Biochemist: The target is a sulfocyanin-like C-terminal domain-containing protein from Hyphomicrobiales: MRTISKLGLVAAVLMTCSSNIVQAAALVQVSLWDKGASMEMPTGLTYAAPGLDSTKATMGIKISRGAVKAGKVTFKLKNDSKDTIHEMIVIFLADAKKPLPYIDAENRVDEDKAGDEGEVSELDPGKSGSLTVDLKPGRYLLICNVPGHYAAGMWTEFTVNP

The starting nanobody, numbered sequentially along its chain, is: QVQLVESGGGLVQPGGSLRLSCAASGFPFRAYRMNWVRQPPGKGLEWVSGIDYKGKTPTYADSVEGRFTIIRDNDKKMVYLQMTSLKTEDTAVYYCARYDYFRPITSLDHEGQGTQVTVSS

Modelled complex:
């Protein structure tokens, strides 16, 4: 049995941004993780699913902070998996009570309908990536849309405050 | 039934070009990463190139980067390998292979008979 290591966690770096004094992007550290090559692959652990039990997820996205102010945000990603390709896509939640549009035959969120605000494409195990995007206030979902991973619970909420 | 049918190989002189095609059927094509692998004479399989399920992120072995281009057409369920500046060491049988995202990254399935590329003066 494999013990899941939390060594990929990075301490949060808080950046406060004043519109006229500091123009640095807010920084969010991101760990893309899973329970390894023998992990169970649940289905139906989608955002807003009835009866969702997120403790069943075998893959996930851990972030150093769940909220930032509106403006430029830099996500710095590490794929902490030893075996599996992961990615991250930023999705604006137009209705936070509705599930994301999903393509069953492809086992993934329909990105064209859901609204892709930016992404870090497939990262091989152990690789890093970076994404800087300008985000307006609202609620967002960070997802892995590699086929099957979103339904296995690989997503997390992210809030952008005015 | 899963089918991967390779074509487009042939005999070409060093410095020449070829375009390989792979027609896929019998599986949900858009759910798989697609790859080219090759088997040089008397040697084992080696990975050549791969492309993600959306067709956005091509990757290449060091020996072919800058000379080969992988392309995927999800509507037609096709994968292509545009080869240029061919060298004698590119001589091999080329296979199209799919990668199931639920398996370790080193797991590739190939089903076809391949297509022979021979680079010779």
């Amino acid at each position: 049995m494999r013990t899941i290591s939390k060594l990929g966690l990075v301490a949060a770096v808080l950046m406060t941004c004043s519109s006229n004094i500091v123009q640095a992007a807010a920084l969010v550290q991101v760990s893309l993780w899973d329970k390894g090559a023998s992990m169970e692959m649940p289905t139906g652990l989608t955002y807003a699913a009835p009866g969702l039990d997120s403790t069943k997820a075998t893959m996930g996205i851990k972030i150093s902070r769940g909220a930032v102010k509106a403006g430029k945000v830099t996500f710095k990603l590490k794929n902490d998996s030893k075996d599996t390709i992961h990615e991250m896509i930023v999705i604006f939640l137009a209705d936070a009570k509705k599930p994301l549009p999903y393509i069953d035959a492809e086992n993934r969120v329909d990105e064209d309908k859901a609204g892709d605000e930016g992404e870090v494409s497939e990262l091989d195990p152990g690789k890093s990536g970076s994404l800087t995007v300008d985000l307006k206030p609202g609620r967002y979902l960070l997802i892995c849309n590699v086929p099957g991973h979103y339904a296995a619970g690989m997503w997390t909420e992210f809030t952008v405050n005015p | 039934q899963v089918q991967l049918v390779e074509s487009g190989g042939g005999l070409v002189q060093p410095g020449g070009s070829l375009r390989l095609s792979c027609a896929a059927s019998g599986f949900p094509f858009r759910a798989y990463r697609m790859n080219w692998v090759r088997q040089p004479p008397g040697k084992g399989l080696e990975w050549v190139s791969g492309i993600d399920y959306k067709g956005k992120t091509p990757t290449y072995a060091d020996s072919v980067e800058g000379r080969f281009t992988i392309i995927r057409d999800n509507d037609k369920k096709m994968v292509y390998l545009q080869m240029t500046s061919l060298k004698t060491e590119d001589t091999a049988v080329y296979y199209c292979a799919r990668y199931d995202y639920f398996r370790p990254i080193t797991s590739l399935d190939h089903e076809g008979q391949g297509t022979q590329v021979t680079v010779s003066s």

Structural biologist: Every structure and effect here is a computed prediction, with no lab measurement behind it.

Biochemist: Binder Y101 lies against target I85, V146 and P147 and hydrogen-bonds to E122, while binder F102 touches target M41 and G148. How does Y101F/F102Y affect the favourability of binding?

Structural biologist: It is predicted to go down, and no reliable pose emerges. Losing the hydroxyl that bonds to E122 may contribute.

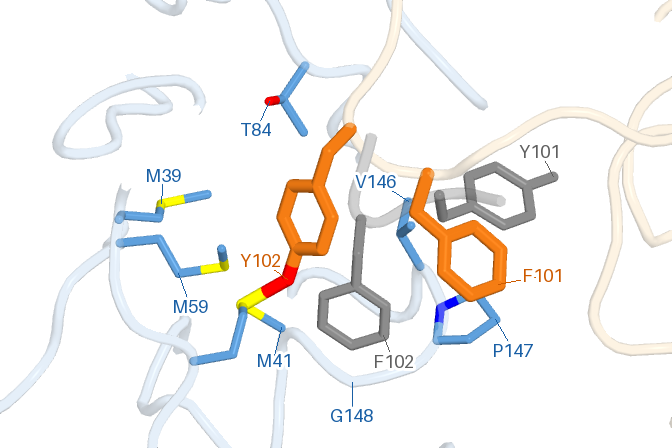
Y101F/F102Y near target M41, V146 and P147, with old side chains gray, new ones orange and target residues blue. Only one of the repeated predictions is pictured each time, with dashes for its possible hydrogen bonds; the discussion ignores those that don't recur across predictions.

Biochemist: Is P28L/Y101F/I105N a favourable change? Binder P28 grazes target A105, and binder I105 touches target I85 and D124, with a backbone hydrogen bond to D83.

Structural biologist: No, it is predicted to be unfavourable, with an uncertain pose. Both mutants lack the Y101 hydroxyl, though neither isolates its loss.

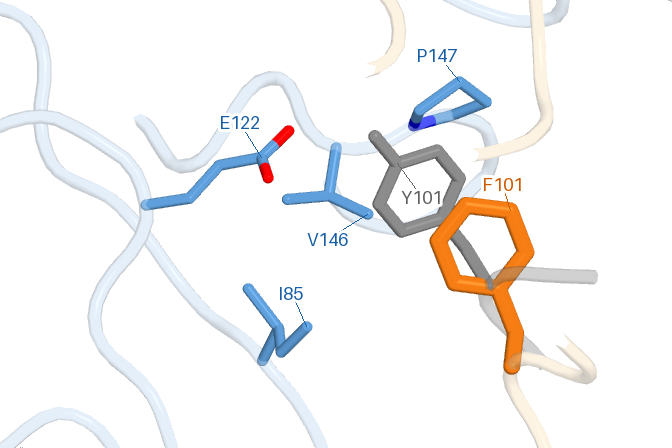
Y101F beside target I85, E122, V146 and P147.

Biochemist: Binder D52 sits against target E122, while binder P58 and D109 make no steady contact. Is D52T/P58T/D109A bad news for binding?

Structural biologist: No, good news: predicted binding rises sharply, making this the running best. T52 still touches E122, and binder P28 and A31 now meet target E106 and R108, respectively. Removing repulsion between two carboxylates plausibly helps, although the other mutations may contribute.

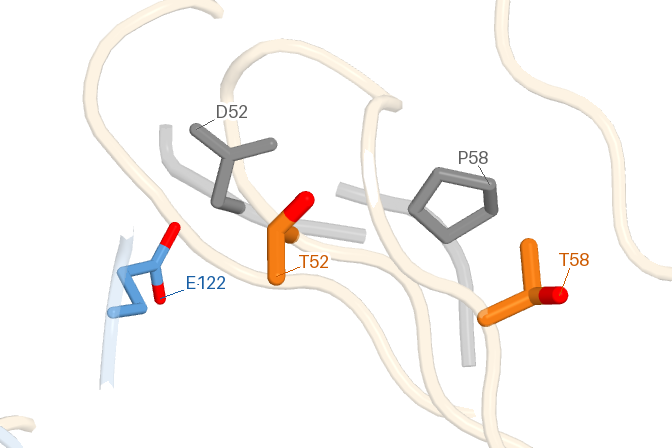
D52T/P58T, shown with target E122.

Biochemist: What does A31V/Y32L/K54S do to binding? Binder A31 touches target R108, binder Y32 touches target P147, and binder K54 forms salt bridges with target E111, D116 and E119.

Structural biologist: Predicted binding falls steeply, and the binder cannot be placed reliably. Serine cannot balance that acidic cluster, which may explain part of the loss.

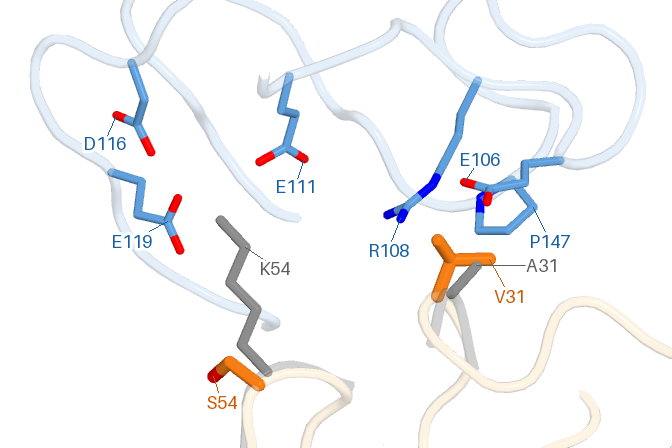
K54S and A31V laid onto the earlier pose, near target R108, E111, D116 and E119.

Biochemist: Could you say whether T52D/Y53R/F102S is favourable? Binder T52 touches target E122, binder Y53 hydrogen-bonds to target E87, E111 and, through backbone, E122, and binder F102 touches target M41.

Structural biologist: It is modelled as unfavourable. D52 hydrogen-bonds to target S121, and S102 makes no steady contact. R53 pairs with all three glutamates but approaches target R108, while binder K56 loses its bridge to target E119. Repulsion and lost contacts may outweigh the new salt bridges.

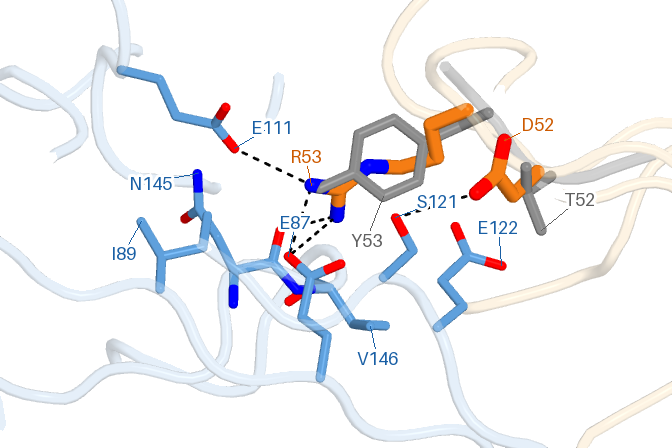
Y53R and T52D among target E87, E111, S121 and E122.

Biochemist: Binder R30 bridges to target E106, close to R108. Is R30G/T52D/Y53R bad news?

Structural biologist: Yes, predicted binding suffers greatly, with no dependable pose. Glycine gives up that salt bridge, possibly compounding the changes at 52 and 53.

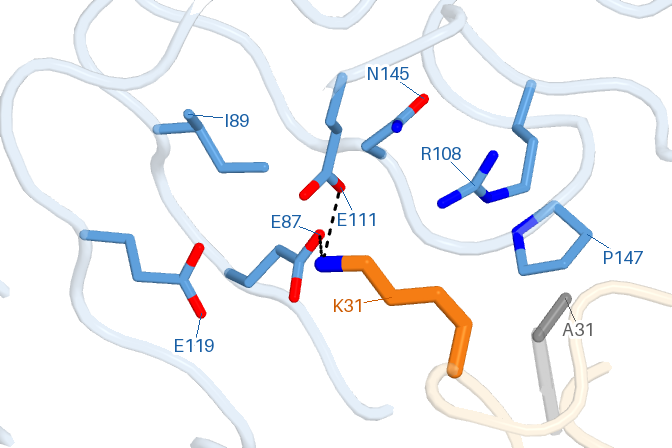
A31K near target E87, R108 and E111.

Biochemist: Before I take that mutant further, how does A31K/I105T affect binding? Binder A31 rests on target R108, and binder I105 on target I85, D124 and P125.

Structural biologist: Predicted binding goes far down, leaving the pose unresolved. Lysine may be repelled by R108, and threonine offers less nonpolar surface than isoleucine. Neither this mutant nor R30G/T52D/Y53R is carried forward, so the running best keeps R30, T52 and Y53.

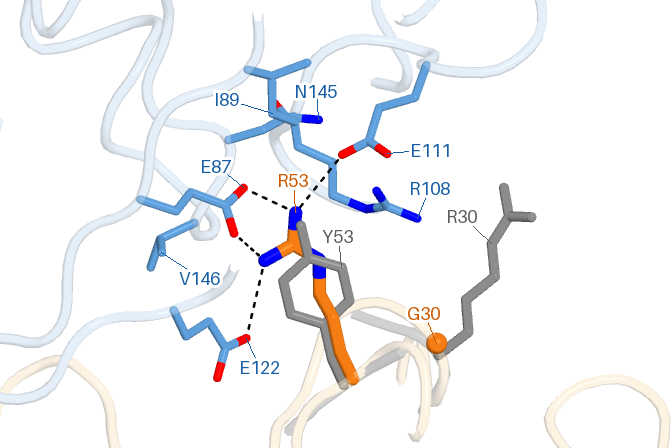
Y53R and R30G near target E87, R108, E111 and E122.

Biochemist: Is A31R/Y101G/I105F favourable? Binder A31 touches target R108, while binder Y101 and I105 share target I85.

Structural biologist: No, it is predicted to be strongly unfavourable, with no trustworthy placement. Glycine removes the ring covering a nonpolar patch, and the two larger side chains may fit poorly.

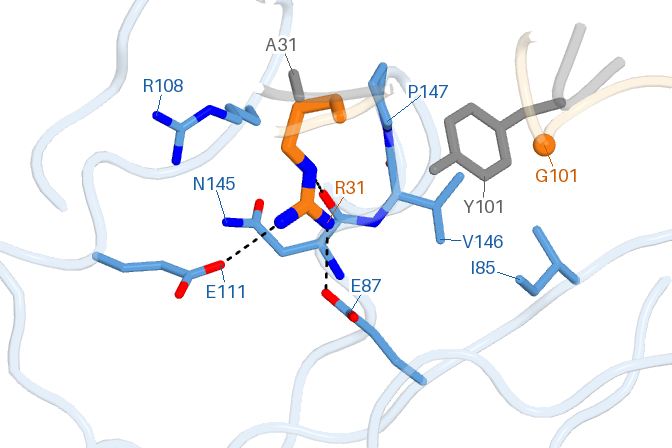
Y101G and A31R near target I85, R108, V146 and P147.

Biochemist: Binder P28 touches target E106, binder R33 bridges to target E122 and D124, and binder Y101 also bonds to E122. Does P28S/R33E/Y101W spell trouble?

Structural biologist: Yes, computed binding suffers badly, and the pose is uncertain. Glutamate would face two acids, and tryptophan lacks tyrosine's hydroxyl, so either could be responsible.

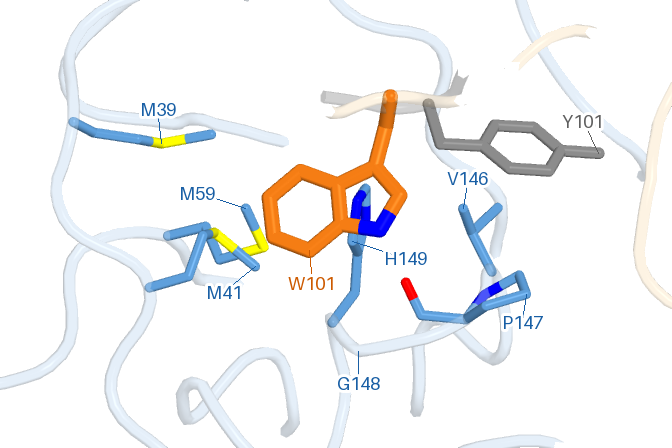
Y101W laid onto the earlier pose, near target V146, P147 and H149.

Biochemist: How does binding respond to P28L/P104I/I105S? Binder P28 meets target E106, binder P104 meets target A37 and D83, and binder I105 covers target I85 and P125.

Structural biologist: It is predicted to drop sharply, without a settled pose. Replacing prolines may loosen the loops, while serine would shrink the nonpolar contact.

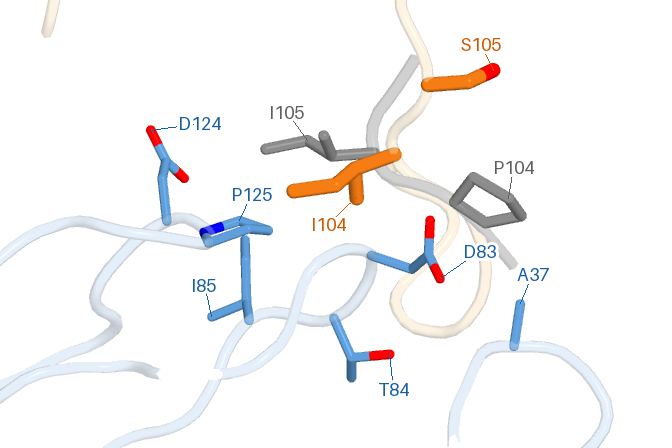
P104I/I105S beside target A37, D83, I85 and P125.

Biochemist: Is R30K/T52D/Y53R a change for the better? It keeps a positive charge where binder R30 pairs with target E106.

Structural biologist: No, the prediction is far worse, and no clear pose forms. Keeping that charge apparently cannot rescue the T52D/Y53R pair.

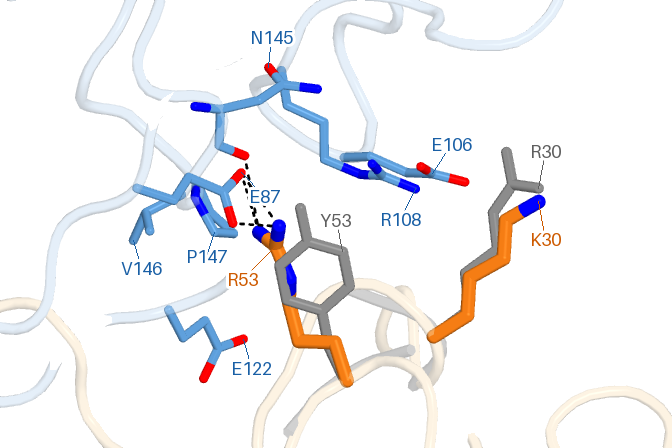
Y53R and R30K near target E87, E106, R108 and E122.

Biochemist: Binder R103 only brushes target D83, whereas binder R30 and Y53 bond to target glutamates. Is R30W/Y53H/R103H bad news?

Structural biologist: Yes, modelled binding suffers heavily, with no reliable contacts to inspect. Tryptophan cannot form the salt bridge, and histidine may not reach tyrosine's partners.

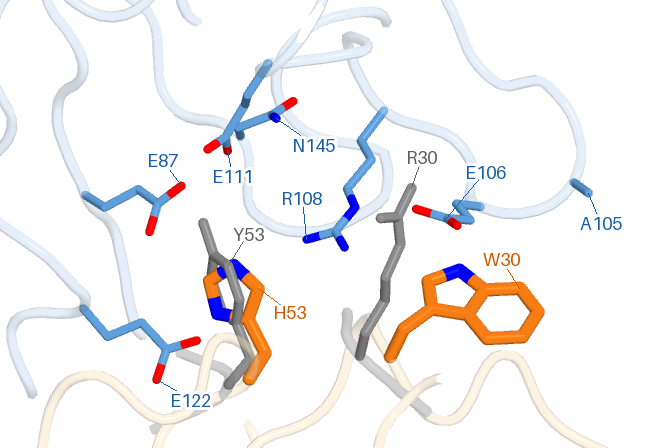
Y53H and R30W near target E87, E106 and E111.

Biochemist: Binder T57 has no steady partner, and binder F102 leans on target M41. How does T57D/F102G affect the favourability of binding?

Structural biologist: It is predicted to go up greatly, and this becomes the running best. D57 and G102 merely graze target S121 and A37, respectively. However, binder A31 gains contact with target P147, binder Y53 with target V146, and binder Y101 gains a backbone hydrogen bond to target H149. Glycine may let the loop settle closer, but neither mutation is tested alone.

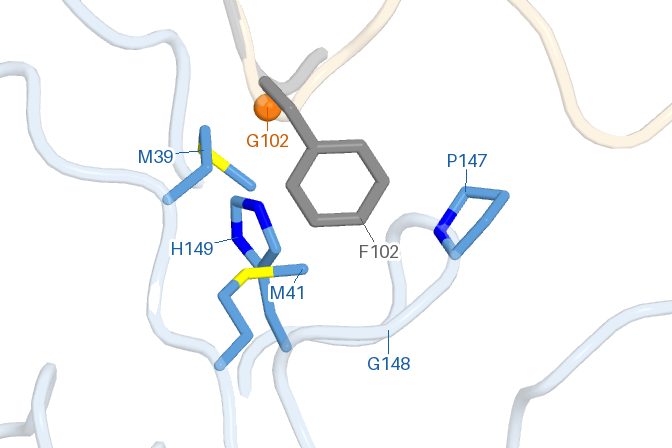
F102G near target M41, P147 and H149.

Biochemist: Would D57F/Y101L/R103Q be favourable? Binder D57 skims target S121, binder R103 skims target D83 and T84, and binder Y101 engages target I85, E122, V146, P147 and H149.

Structural biologist: No, it is computed to be very unfavourable, with the pose in doubt. Every mutant replacing Y101 fares worse, suggesting its ring and hydroxyl matter, though other mutations always accompany the change.

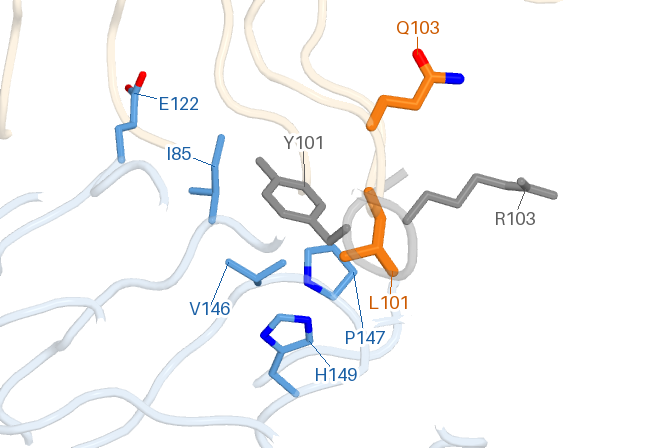
Y101L/R103Q near target I85, E122 and H149.

Biochemist: Is T52D/Y53R/R103S bad news? Binder T52 touches target E122, binder Y53 reaches target V146 besides the glutamates, and binder R103 remains peripheral.

Structural biologist: Yes, predicted binding suffers severely. D52 bonds to target S121 but nears E119, R53 again gains salt bridges beside target R108, and S103 has no steady partner. Binder A31 and Y32 lose target P147, and the H149 bond disappears. Like charges may be displacing the loops.

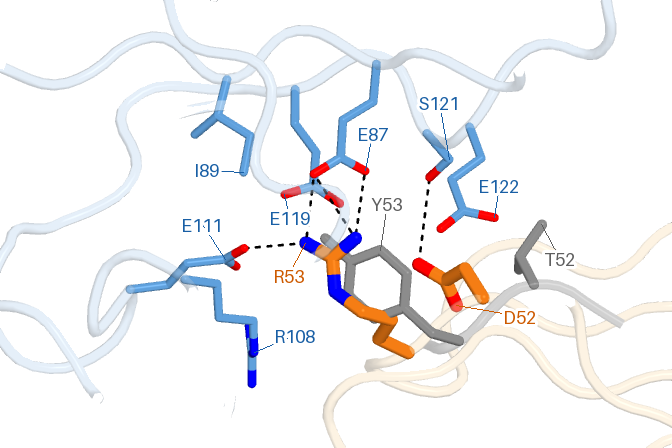
Y53R and T52D among target E87, R108, E119 and E122.

Biochemist: With binder R30 bridging to target E106 and binder T52 against target E122, what does R30K/T52D do to binding?

Structural biologist: It goes far down in the prediction. Both new residues keep those partners, and binder Y101 gains packing against target H149. But binder R33 loses its bridge to target D124, binder Y53 its backbone bond to E122, and binder A31 its contact with target P147. Aspartate again seems ill-suited here, although lysine may share the blame.

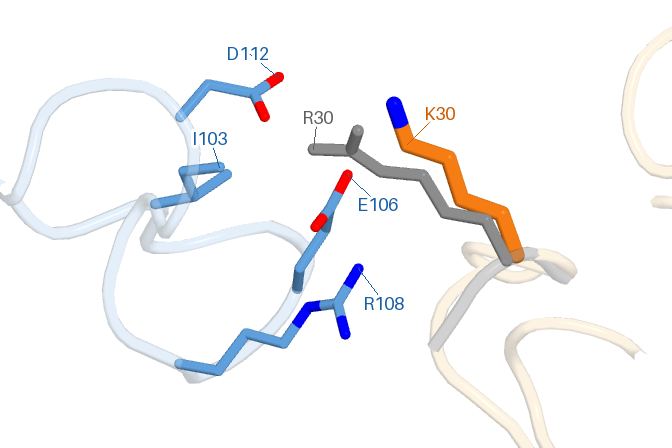
R30K near target I103, E106, R108 and D112.

Biochemist: Which design is best overall?

Structural biologist: The one carrying D52T/T57D/P58T/F102G/D109A, with a confidently modelled interface and far better predicted binding than the start: QVQLVESGGGLVQPGGSLRLSCAASGFPFRAYRMNWVRQPPGKGLEWVSGITYKGKDTTYADSVEGRFTIIRDNDKKMVYLQMTSLKTEDTAVYYCARYDYGRPITSLAHEGQGTQVTVSS

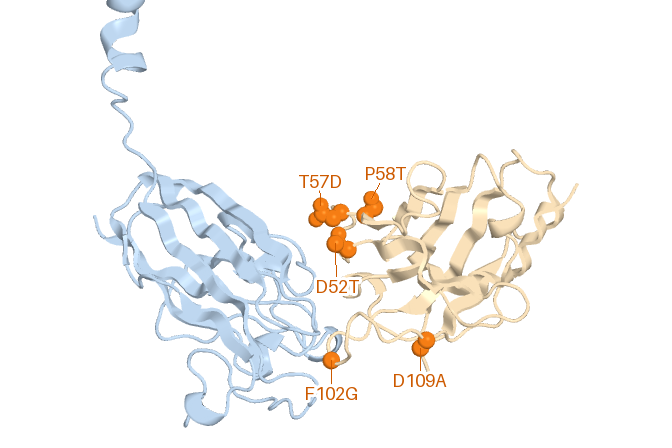
The final complex, with the target pale blue, the binder pale orange and side chains that differ from the start as orange spheres.

Biochemist: What does this target want from a binder?

Structural biologist: The predictions favour positive side chains facing its acids: binder R30 at target E106, binder R33 at target E122 and D124, and binder K54 and K56 around target E119. They favour tyrosines at binder 53 and 101, combining hydrogen bonds to glutamates with nonpolar packing. Binder A31 and Y32 cover target P147, binder Y99 and I105 cover target I85, and binder P104 rests on target D83.

Although the mutations always come in groups, the predictions also favour neutral threonine at binder 52 and, alongside D57, glycine at 102. They argue against acids at 33 or 52, arginine at 53, larger residues at 31, and replacing Y101 or I105.